The target is a CIA30 family protein from Longimonas, and the sequence used here may be a single domain of it. The site combines a proline-rich loop surface with neighbouring strands that carry polar, charged and hydrophobic side chains. The binder is a nanobody of 121 residues, numbered sequentially along its chain, as is the target. Every structure and outcome here comes from computational prediction, and no binding has been measured.

Target sequence: MIMPLLSDASTLGPWTCVNDGVMGGQSTSRVMRRPDDGVLQFAGAVSLANNGGFASTKARCSVDLSGQTGIMLRLQGPPCRYRLTLRTEPGGRISYRVPFWATPQPATHYLPFAQLRPMRRGQPRPDAPPFAAASICEIGFLIGDKQAGDFVLHVHRIQAYAAL

Starting binder: QVQLVETGGGLVQPGGSLRLSCAASGFTFSKAGMGWARQVPGKGLEWVSYIFNSGPLPYQDSVKGRFTISRDNAKSTVYLQMNSLKPEDTAVYYCATYYRDSETGEYKLSWGQGTQVTVSS

Backbone model:
Amino acid sequence: MIMPLLSDASTLGPWTCVNDGVMGGQSTSRVMRRPDDGVLQFAGAVSLANNGGFASTKARCSVDLSGQTGIMLRLQGPPCRYRLTLRTEPGGRISYRVPFWATPQPATHYLPFAQLRPMRRGQPRPDAPPFAAASICEIGFLIGDKQAGDFVLHVHRIQAYAAL
Amino acid sequence: QVQLVETGGGLVQPGGSLRLSCAASGFTFSKAGMGWARQVPGKGLEWVSYIFNSGPLPYQDSVKGRFTISRDNAKSTVYLQMNSLKPEDTAVYYCATYYRDSETGEYKLSWGQGTQVTVSS
């Protein structure tokens, strides 16, 4: 069963980009919501220069998704591997990530919370606390995995879902 | 108008090789990503490989090490080299591009007509 819990701007703060420039990298990105249909466009170029190799975008939130199974995404773009990122502690260092593959035709992705893996600075942290859906404070998208070059992702829907 | 024309399909025995070509026109080829998707009989469309001007995206595990995408911007042509072919690779292979239409600003997905690849004894 799919429940529309993250459907509009009243639930999520403004989207911002964070790229590898904070570590000396040269990747670029931009993010906007299209005025006509609200589609989130995340686009840019990944550069591996200066030990960089990622671009990301994120929005702050304060949501409790206890009782839900995961995040449903409807999206499209050239076939690239992206990661959905979630944080549960404001200012915390751990992000919980799950990969997905975009496709140029629109497609729906069901990303269970159980598949989230904790990361810090791109490194696995299996000793981190289990993901807690009660206190989600950030949602985002990241492209890396040494995928140098241009990218574009169009996100049509972001929703929570519950499977029985 | 965007046109994509695939060639190089055919019948090949398991373990054999084929090279697909896709001639493109009607857009600025050097600024566009190009890719190959396949339609396996009885099931959905699967993206095999994709290449930007900056290079190929990572291949899926099912074709990694066997398939190689490349492009020749001077000839406006993208290629798919397929080695060590298996019966499971039998499909119609389509060339495609996801590009920004300069007149409307919209992103569009355009397809070729496809070329049949059959891997069989």
């Amino acid at each position: 069963m799919i429940m529309p819990l993250l459907s509009d701007a009243s639930t999520l703060g403004p989207w911002t980009c964070v790229n590898d420039g904070v570590m000396g990298g040269q990747s670029t990105s931009r993010v906007m919501r299209r005025p006509d249909d609200g589609v989130l466009q995340f686009a840019g170029a990944v550069s591996l220069a200066n030990n960089g190799g990622f671009a990301s975008t994120k929005a702050r939130c304060s949501v409790d998704l206890s009782g839900q199974t995961g995040i449903m995404l409807r999206l499209q773009g050239p076939p690239c591997r992206y990661r959905l990122t979630l944080r549960t502690e404001p200012g915390g260092r751990i992000s919980y990530r799950v990969p997905f593959w975009a496709t140029p035709q629109p497609a729906t992705h069901y990303l269970p919370f159980a598949q989230l893996r904790p990361m810090r600075r791109g490194q696995p942290r299996p000793d981190a606390p289990p993901f807690a859906a009660a206190s989600i404070c950030e949602i985002g998208f990241l492209i890396g995995d040494k995928q140098a070059g241009d990218f574009v992702l169009h996100v049509h829907r972001i929703q929570a879902y519950a499977a029985l | 108008q965007v046109q994509l024309v695939e060639t190089g399909g055919g019948l090949v025995q398991p373990g054999g090789s084929l090279r697909l070509s896709c001639a493109a026109s009607g857009f600025t080829f050097s600024k566009a990503g190009m890719g190959w998707a396949r339609q396996v009989p009885g099931k959905g469309l699967e993206w095999v490989s994709y290449i930007f001007n900056s290079g190929p995206l990572p291949y899926q595990d099912s074709v990694k090490g066997r398939f190689t995408i490349s492009r020749d911007n001077a000839k406006s042509t993208v290629y798919l080299q397929m080695n060590s072919l298996k019966p499971e690779d039998t499909a119609v292979y389509y060339c495609a591009t996801y590009y920004r239409d300069s007149e409307t600003g919209e992103y569009k997905l355009s397809w070729g007509q496809g070329t049949q690849v059959t891997v069989s004894s």

At the start, the binder's framework residue W47 and its CDR2 residues Y50, F52 and L57 gather around the target's P78–C80 loop, with W47 also reaching T103–Q105. In CDR3, Y98 and Y107 lie against target strand residues V152 and H154. Each round makes substitutions in the template, the best design so far.

What happens when L57→T puts a smaller, more polar side chain in CDR2? Predicted binding is greatly improved. Leucine rests on target P79 and C80, whereas threonine makes no lasting contact. Binder F52 and P58 now reach P79, and W47 hydrogen-bonds to target Q105 through its backbone, although Y98 loses its hydrogen bond to H154 and Y107 its contact there. The shorter side chain may let its neighbours settle against the loop, but the contacts do not fully explain so large a gain. T57 enters the template.

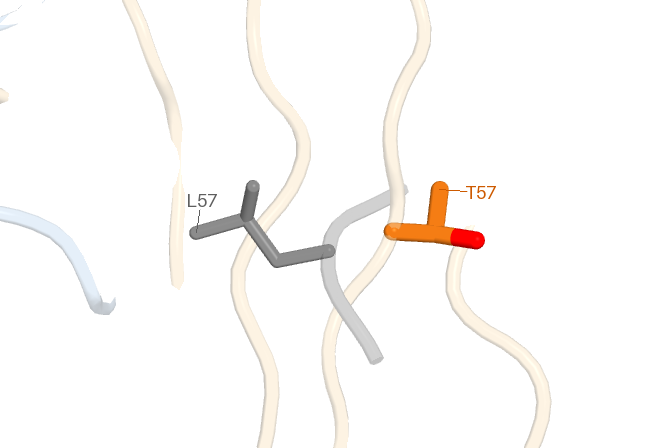
L57→T, with the earlier binder superposed on the new pose and no target residue near enough to draw; in close-ups, old side chains are gray, new ones orange and target residues blue. Here and below, any dashes link polar atoms that lie close in one sampled model; only those that persist from model to model count as bonds in the text.

How does CDR3 respond to Y98→F together with E106→F? The pair is predicted to bind better. Without the hydroxyl, residue 98 gives up a hydrogen bond to the backbone of target G77 and its contact with V152, but stays against G77, P78, P104 and H154 and adds Q76. E106 touches only target R34, while F106 spreads across M32, R34, P35 and Q41. Binder Y107 also gains a backbone hydrogen bond to R34. The broader nonpolar contact plausibly helps, though this round cannot divide the credit. Both substitutions are carried forward.

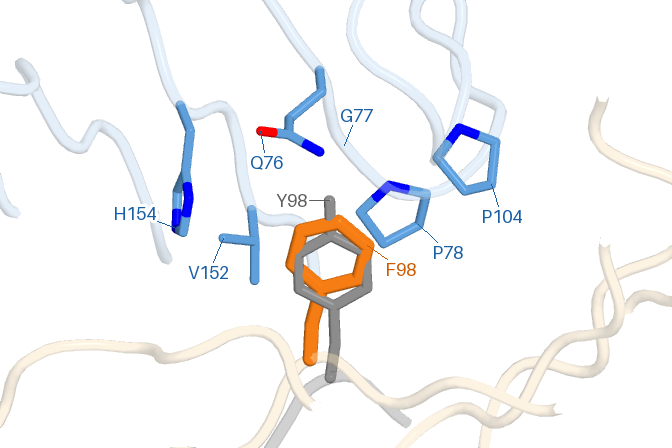
Y98→F beside target Q76, G77, P78, P104, V152 and H154.

Would P58→V, which trades a CDR2 proline for a branched side chain of similar size, make a difference? Predicted binding is reduced. Either residue touches target P79, but with valine, binder F52 no longer does. Proline's restricted backbone may help position the neighbouring residues. The template keeps P58.

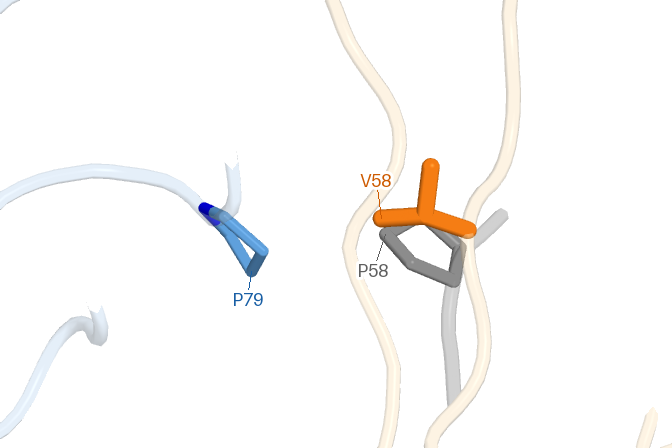
P58→V next to target P79.

And if F52→S replaces a CDR2 ring with a small hydroxyl group? This variant is predicted to bind far worse. Phenylalanine covers target P78, P79 and C80, and serine holds none of them steadily. A few contacts appear elsewhere, but the backbone hydrogen bonds from binder W47 to Q105 and from Y107 to R34 disappear. Aromatic faces stack well on prolines, so losing this one probably loosens the wider interface. F52 stays.

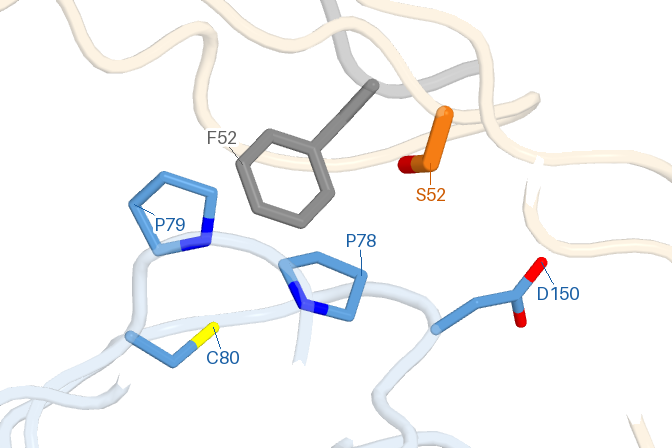
F52→S with target P78, P79, C80 and D150.

What comes of combining N53→D in CDR2 with F106→Q in CDR3? Predicted binding is sharply reduced. N53 hydrogen-bonds to target D150, whereas aspartate puts a second negative charge beside it. Q106 still meets target M32 and R34 but lets go of P35 and Q41, and Y107 loses its backbone bond to R34. Charge repulsion and thinner packing could both contribute. Neither substitution is kept.

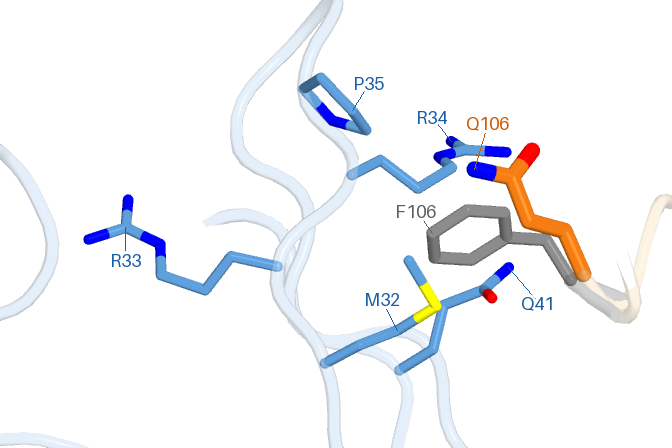
F106→Q among target M32, R33, R34, P35 and Q41.

Where does Y50→D, an acid in place of a CDR2 tyrosine, lead? The design is predicted to bind much worse. Tyrosine lies on target P78 and P79; with aspartate, the nanobody adopts a different pose, in which D50 forms a salt bridge with target R157. A short, charged side chain presumably suits the proline surface poorly, and the new ion pair does not compensate. The template is unchanged.

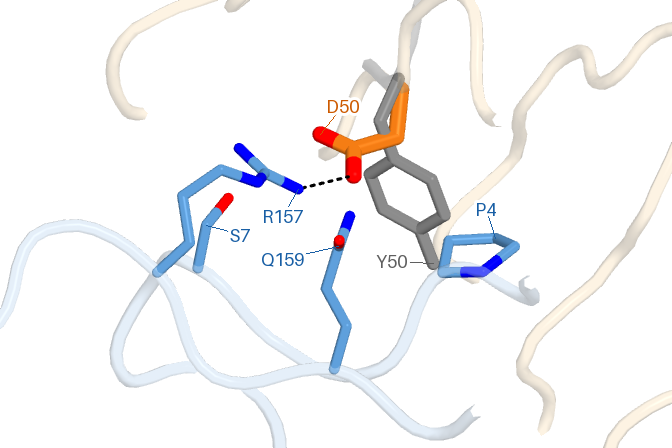
Y50→D, with the earlier binder superposed on the variant's pose, near target P4, S7, R157 and Q159.

What does F106→Q do by itself? Predicted binding is reduced. Of the four target residues that phenylalanine touches, M32, R34, P35 and Q41, glutamine retains only M32, and the backbone bond from binder Y107 to R34 is again lost. This isolates a contribution from the ring, which may steady that stretch of CDR3. The drop is smaller than when N53→D accompanies it, suggesting that the aspartate has a cost of its own. F106 remains.

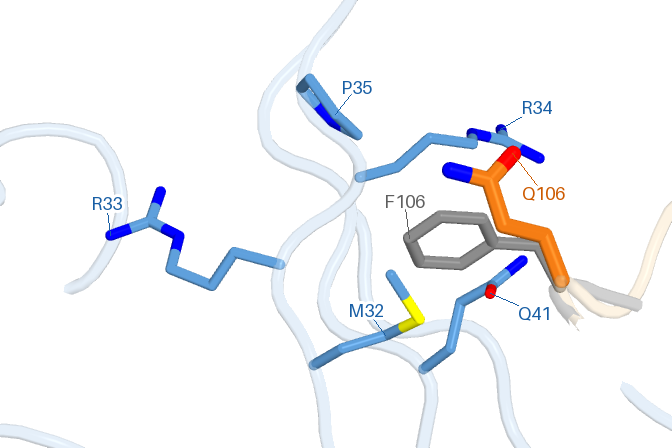
F106→Q alone, with target M32, R33, R34, P35 and Q41.

How do F98→I and Y107→L, two aromatic-to-aliphatic substitutions in CDR3, fare together? Predicted binding is greatly reduced. In the template, F98 sits among target Q76, G77, P78, P104 and H154, while Y107 touches A43 and V152 and hydrogen-bonds through its backbone to R34 and Q41. The variant cannot be placed reliably, so its contacts are unknown. Shape may matter as well as hydrophobicity, but neither substitution can be blamed alone, and both are dropped.

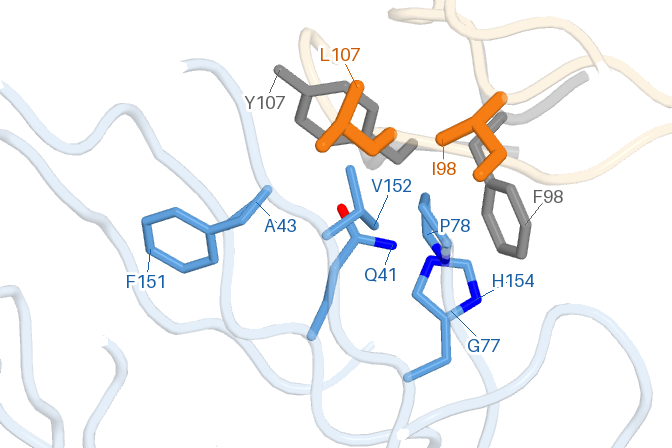
F98→I and Y107→L, with the variant superposed on the template's pose, beside target Q41, A43, G77, P78, F151, V152 and H154.

What about Y50→M, which offers a flexible, nonpolar side chain? It is predicted to bind far worse. Where tyrosine rests on target P78 and P79, methionine yields no dependable binding arrangement. Taken with the aspartate result, this suggests that the prolines favor a broad, flat ring, and that being nonpolar is not enough. Y50 is retained.

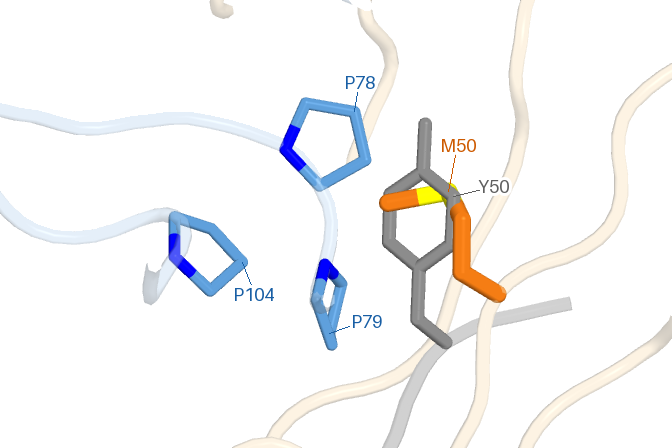
Y50→M near target P78, P79 and P104.

What follows when F98→K introduces a positive charge into CDR3? Predicted binding is heavily reduced. Phenylalanine fits between the target's Q76–P78 stretch, P104 and H154, while the lysine variant has no trustworthy pose. Lysine would remove the ring and probably bring a charge into a snug spot without a good partner. The template keeps F98.

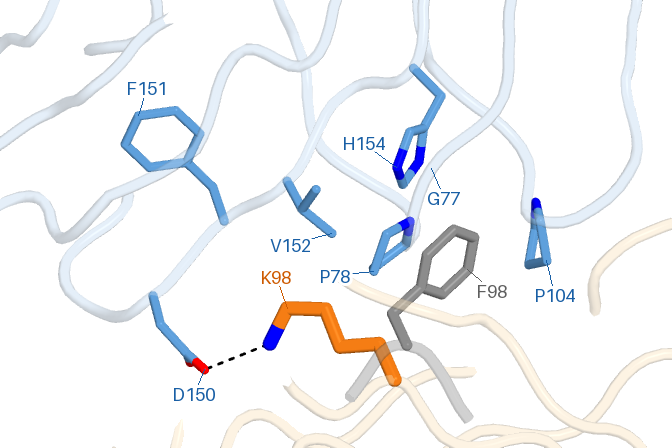
F98→K with target G77, P78, P104, D150, F151, V152 and H154.

How does F52→L compare, with a nonpolar but branched side chain? The variant is predicted to bind much worse. Its placement is too uncertain to tell whether leucine keeps any of phenylalanine's contacts with target P78, P79 and C80. Since serine also fares badly, the size and flatness of the ring seem to matter here. F52 is kept.

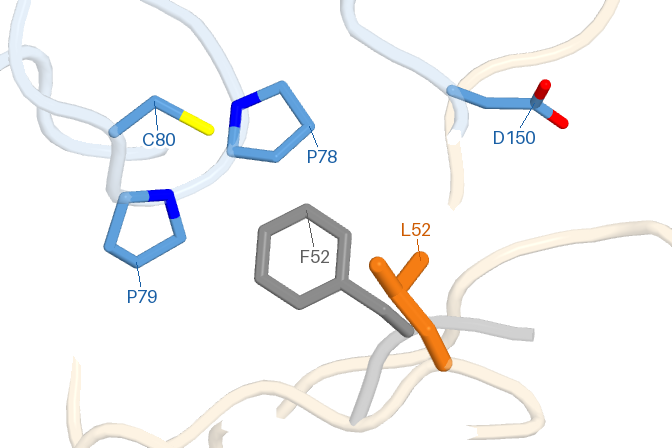
F52→L, with the variant superposed on the template's pose, beside target P78, P79, C80 and D150.

What is the effect of L109→E, an acid in place of a CDR3 leucine? Predicted binding is improved. Leucine only grazes target Q76 and P104. Glutamate forms a salt bridge with R34, hydrogen-bonds to H154 and lies against Q76. Binder F52 slips off P79 and F106 off Q41, but the new polar interactions appear to outweigh those losses. Unlike the proline surface, this spot offers partners suited to a carboxylate. E109 joins the template.

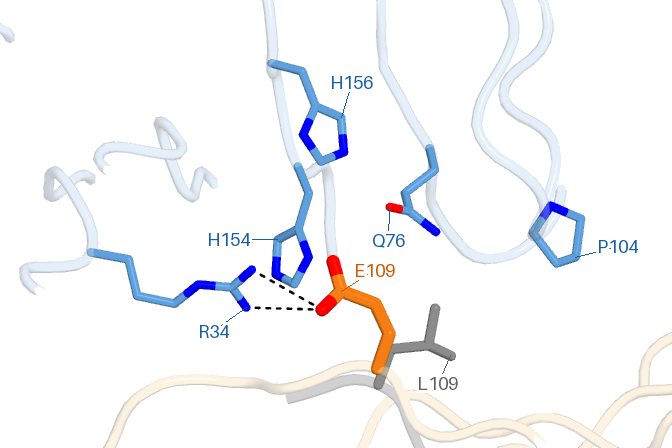
L109→E among target R34, Q76, P104, H154 and H156.

What if Y50→G removes that side chain altogether? Predicted binding is greatly reduced. Tyrosine in the current template covers target P78, P79 and P104, while glycine scarcely reaches P79. Binder F52 gains contacts with D150 and F151, and P56 with Q147, but F98 loses H154. Aspartate, methionine and glycine all fare far worse, consistent with a need for the ring against the prolines. Y50 stays.

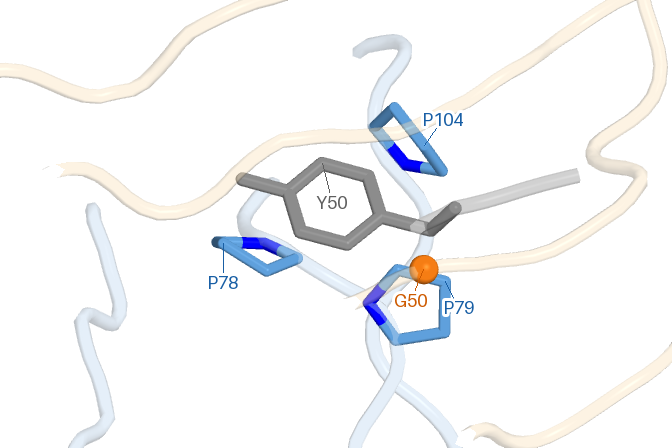
Y50→G with target P78, P79 and P104.

Does it matter if G105→Q adds a side chain to the binder's CDR3? Predicted binding is essentially unchanged. Glycine and glutamine both merely brush target R30, so the position probably lies at the rim, with room to spare and little to hold. The template retains G105.

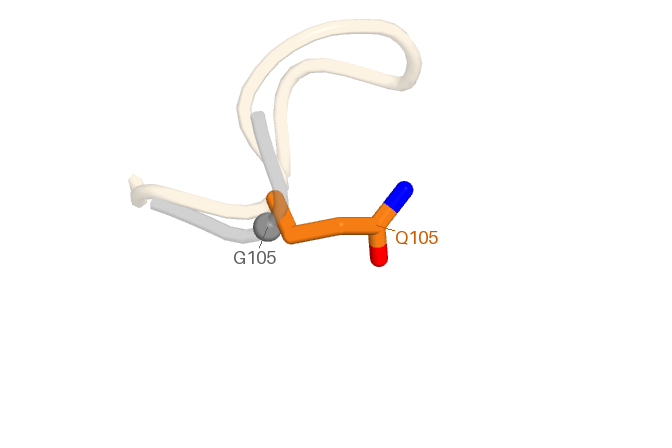
G105→Q in the binder, with no target residue near enough to draw.

And how does Y107→E, swapping a CDR3 ring for an acid, turn out? Predicted binding stays about the same. Glutamate preserves the backbone hydrogen bonds to target R34 and Q41 and the packing against Q41 and V152. It loses A43 but gains a salt bridge with R30, and binder F52 regains P79. The trade seems even, perhaps because the backbone does much of the work here. Y107 remains.

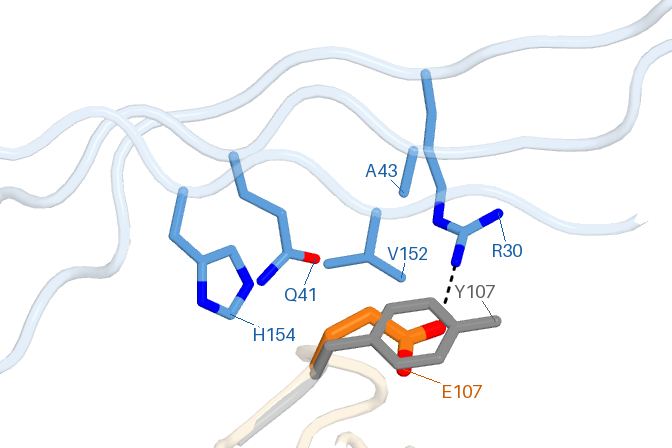
Y107→E beside target R30, Q41, A43, V152 and H154.

The best design overall carries L57→T, Y98→F, E106→F and L109→E. It is predicted to bind far better than the starting nanobody, and its interface is modelled with confidence.

Final binder: QVQLVETGGGLVQPGGSLRLSCAASGFTFSKAGMGWARQVPGKGLEWVSYIFNSGPTPYQDSVKGRFTISRDNAKSTVYLQMNSLKPEDTAVYYCATFYRDSETGFYKESWGQGTQVTVSS

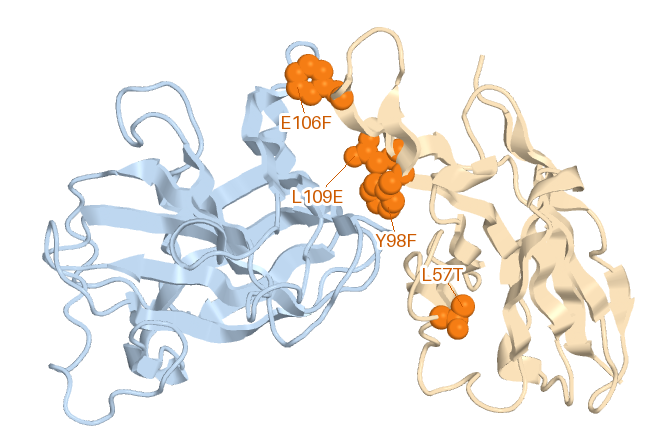
The whole final complex, with the target pale blue, the binder pale orange and the side chains that differ from the start as orange spheres.

For this target, the predictions favor aromatic rings against the prolines: binder Y50, F52 and F98 around target P78, P79 and P104, alongside framework W47, whose role is untested. In CDR2 they also favor proline at 58, threonine over leucine at 57, and a neutral hydrogen-bonding N53 facing target D150. In CDR3 they favor phenylalanine at 106 over target M32, R34 and P35, and glutamate at 109 to pair with R34 and H154. Binder position 107 contributes backbone hydrogen bonds with either tyrosine or glutamate, and 105 accepts glycine or glutamine. The predictions argue against replacing the rings at 50, 52 or 98 with small, charged or aliphatic side chains, against glutamine at 106, and probably against placing an acid next to target D150.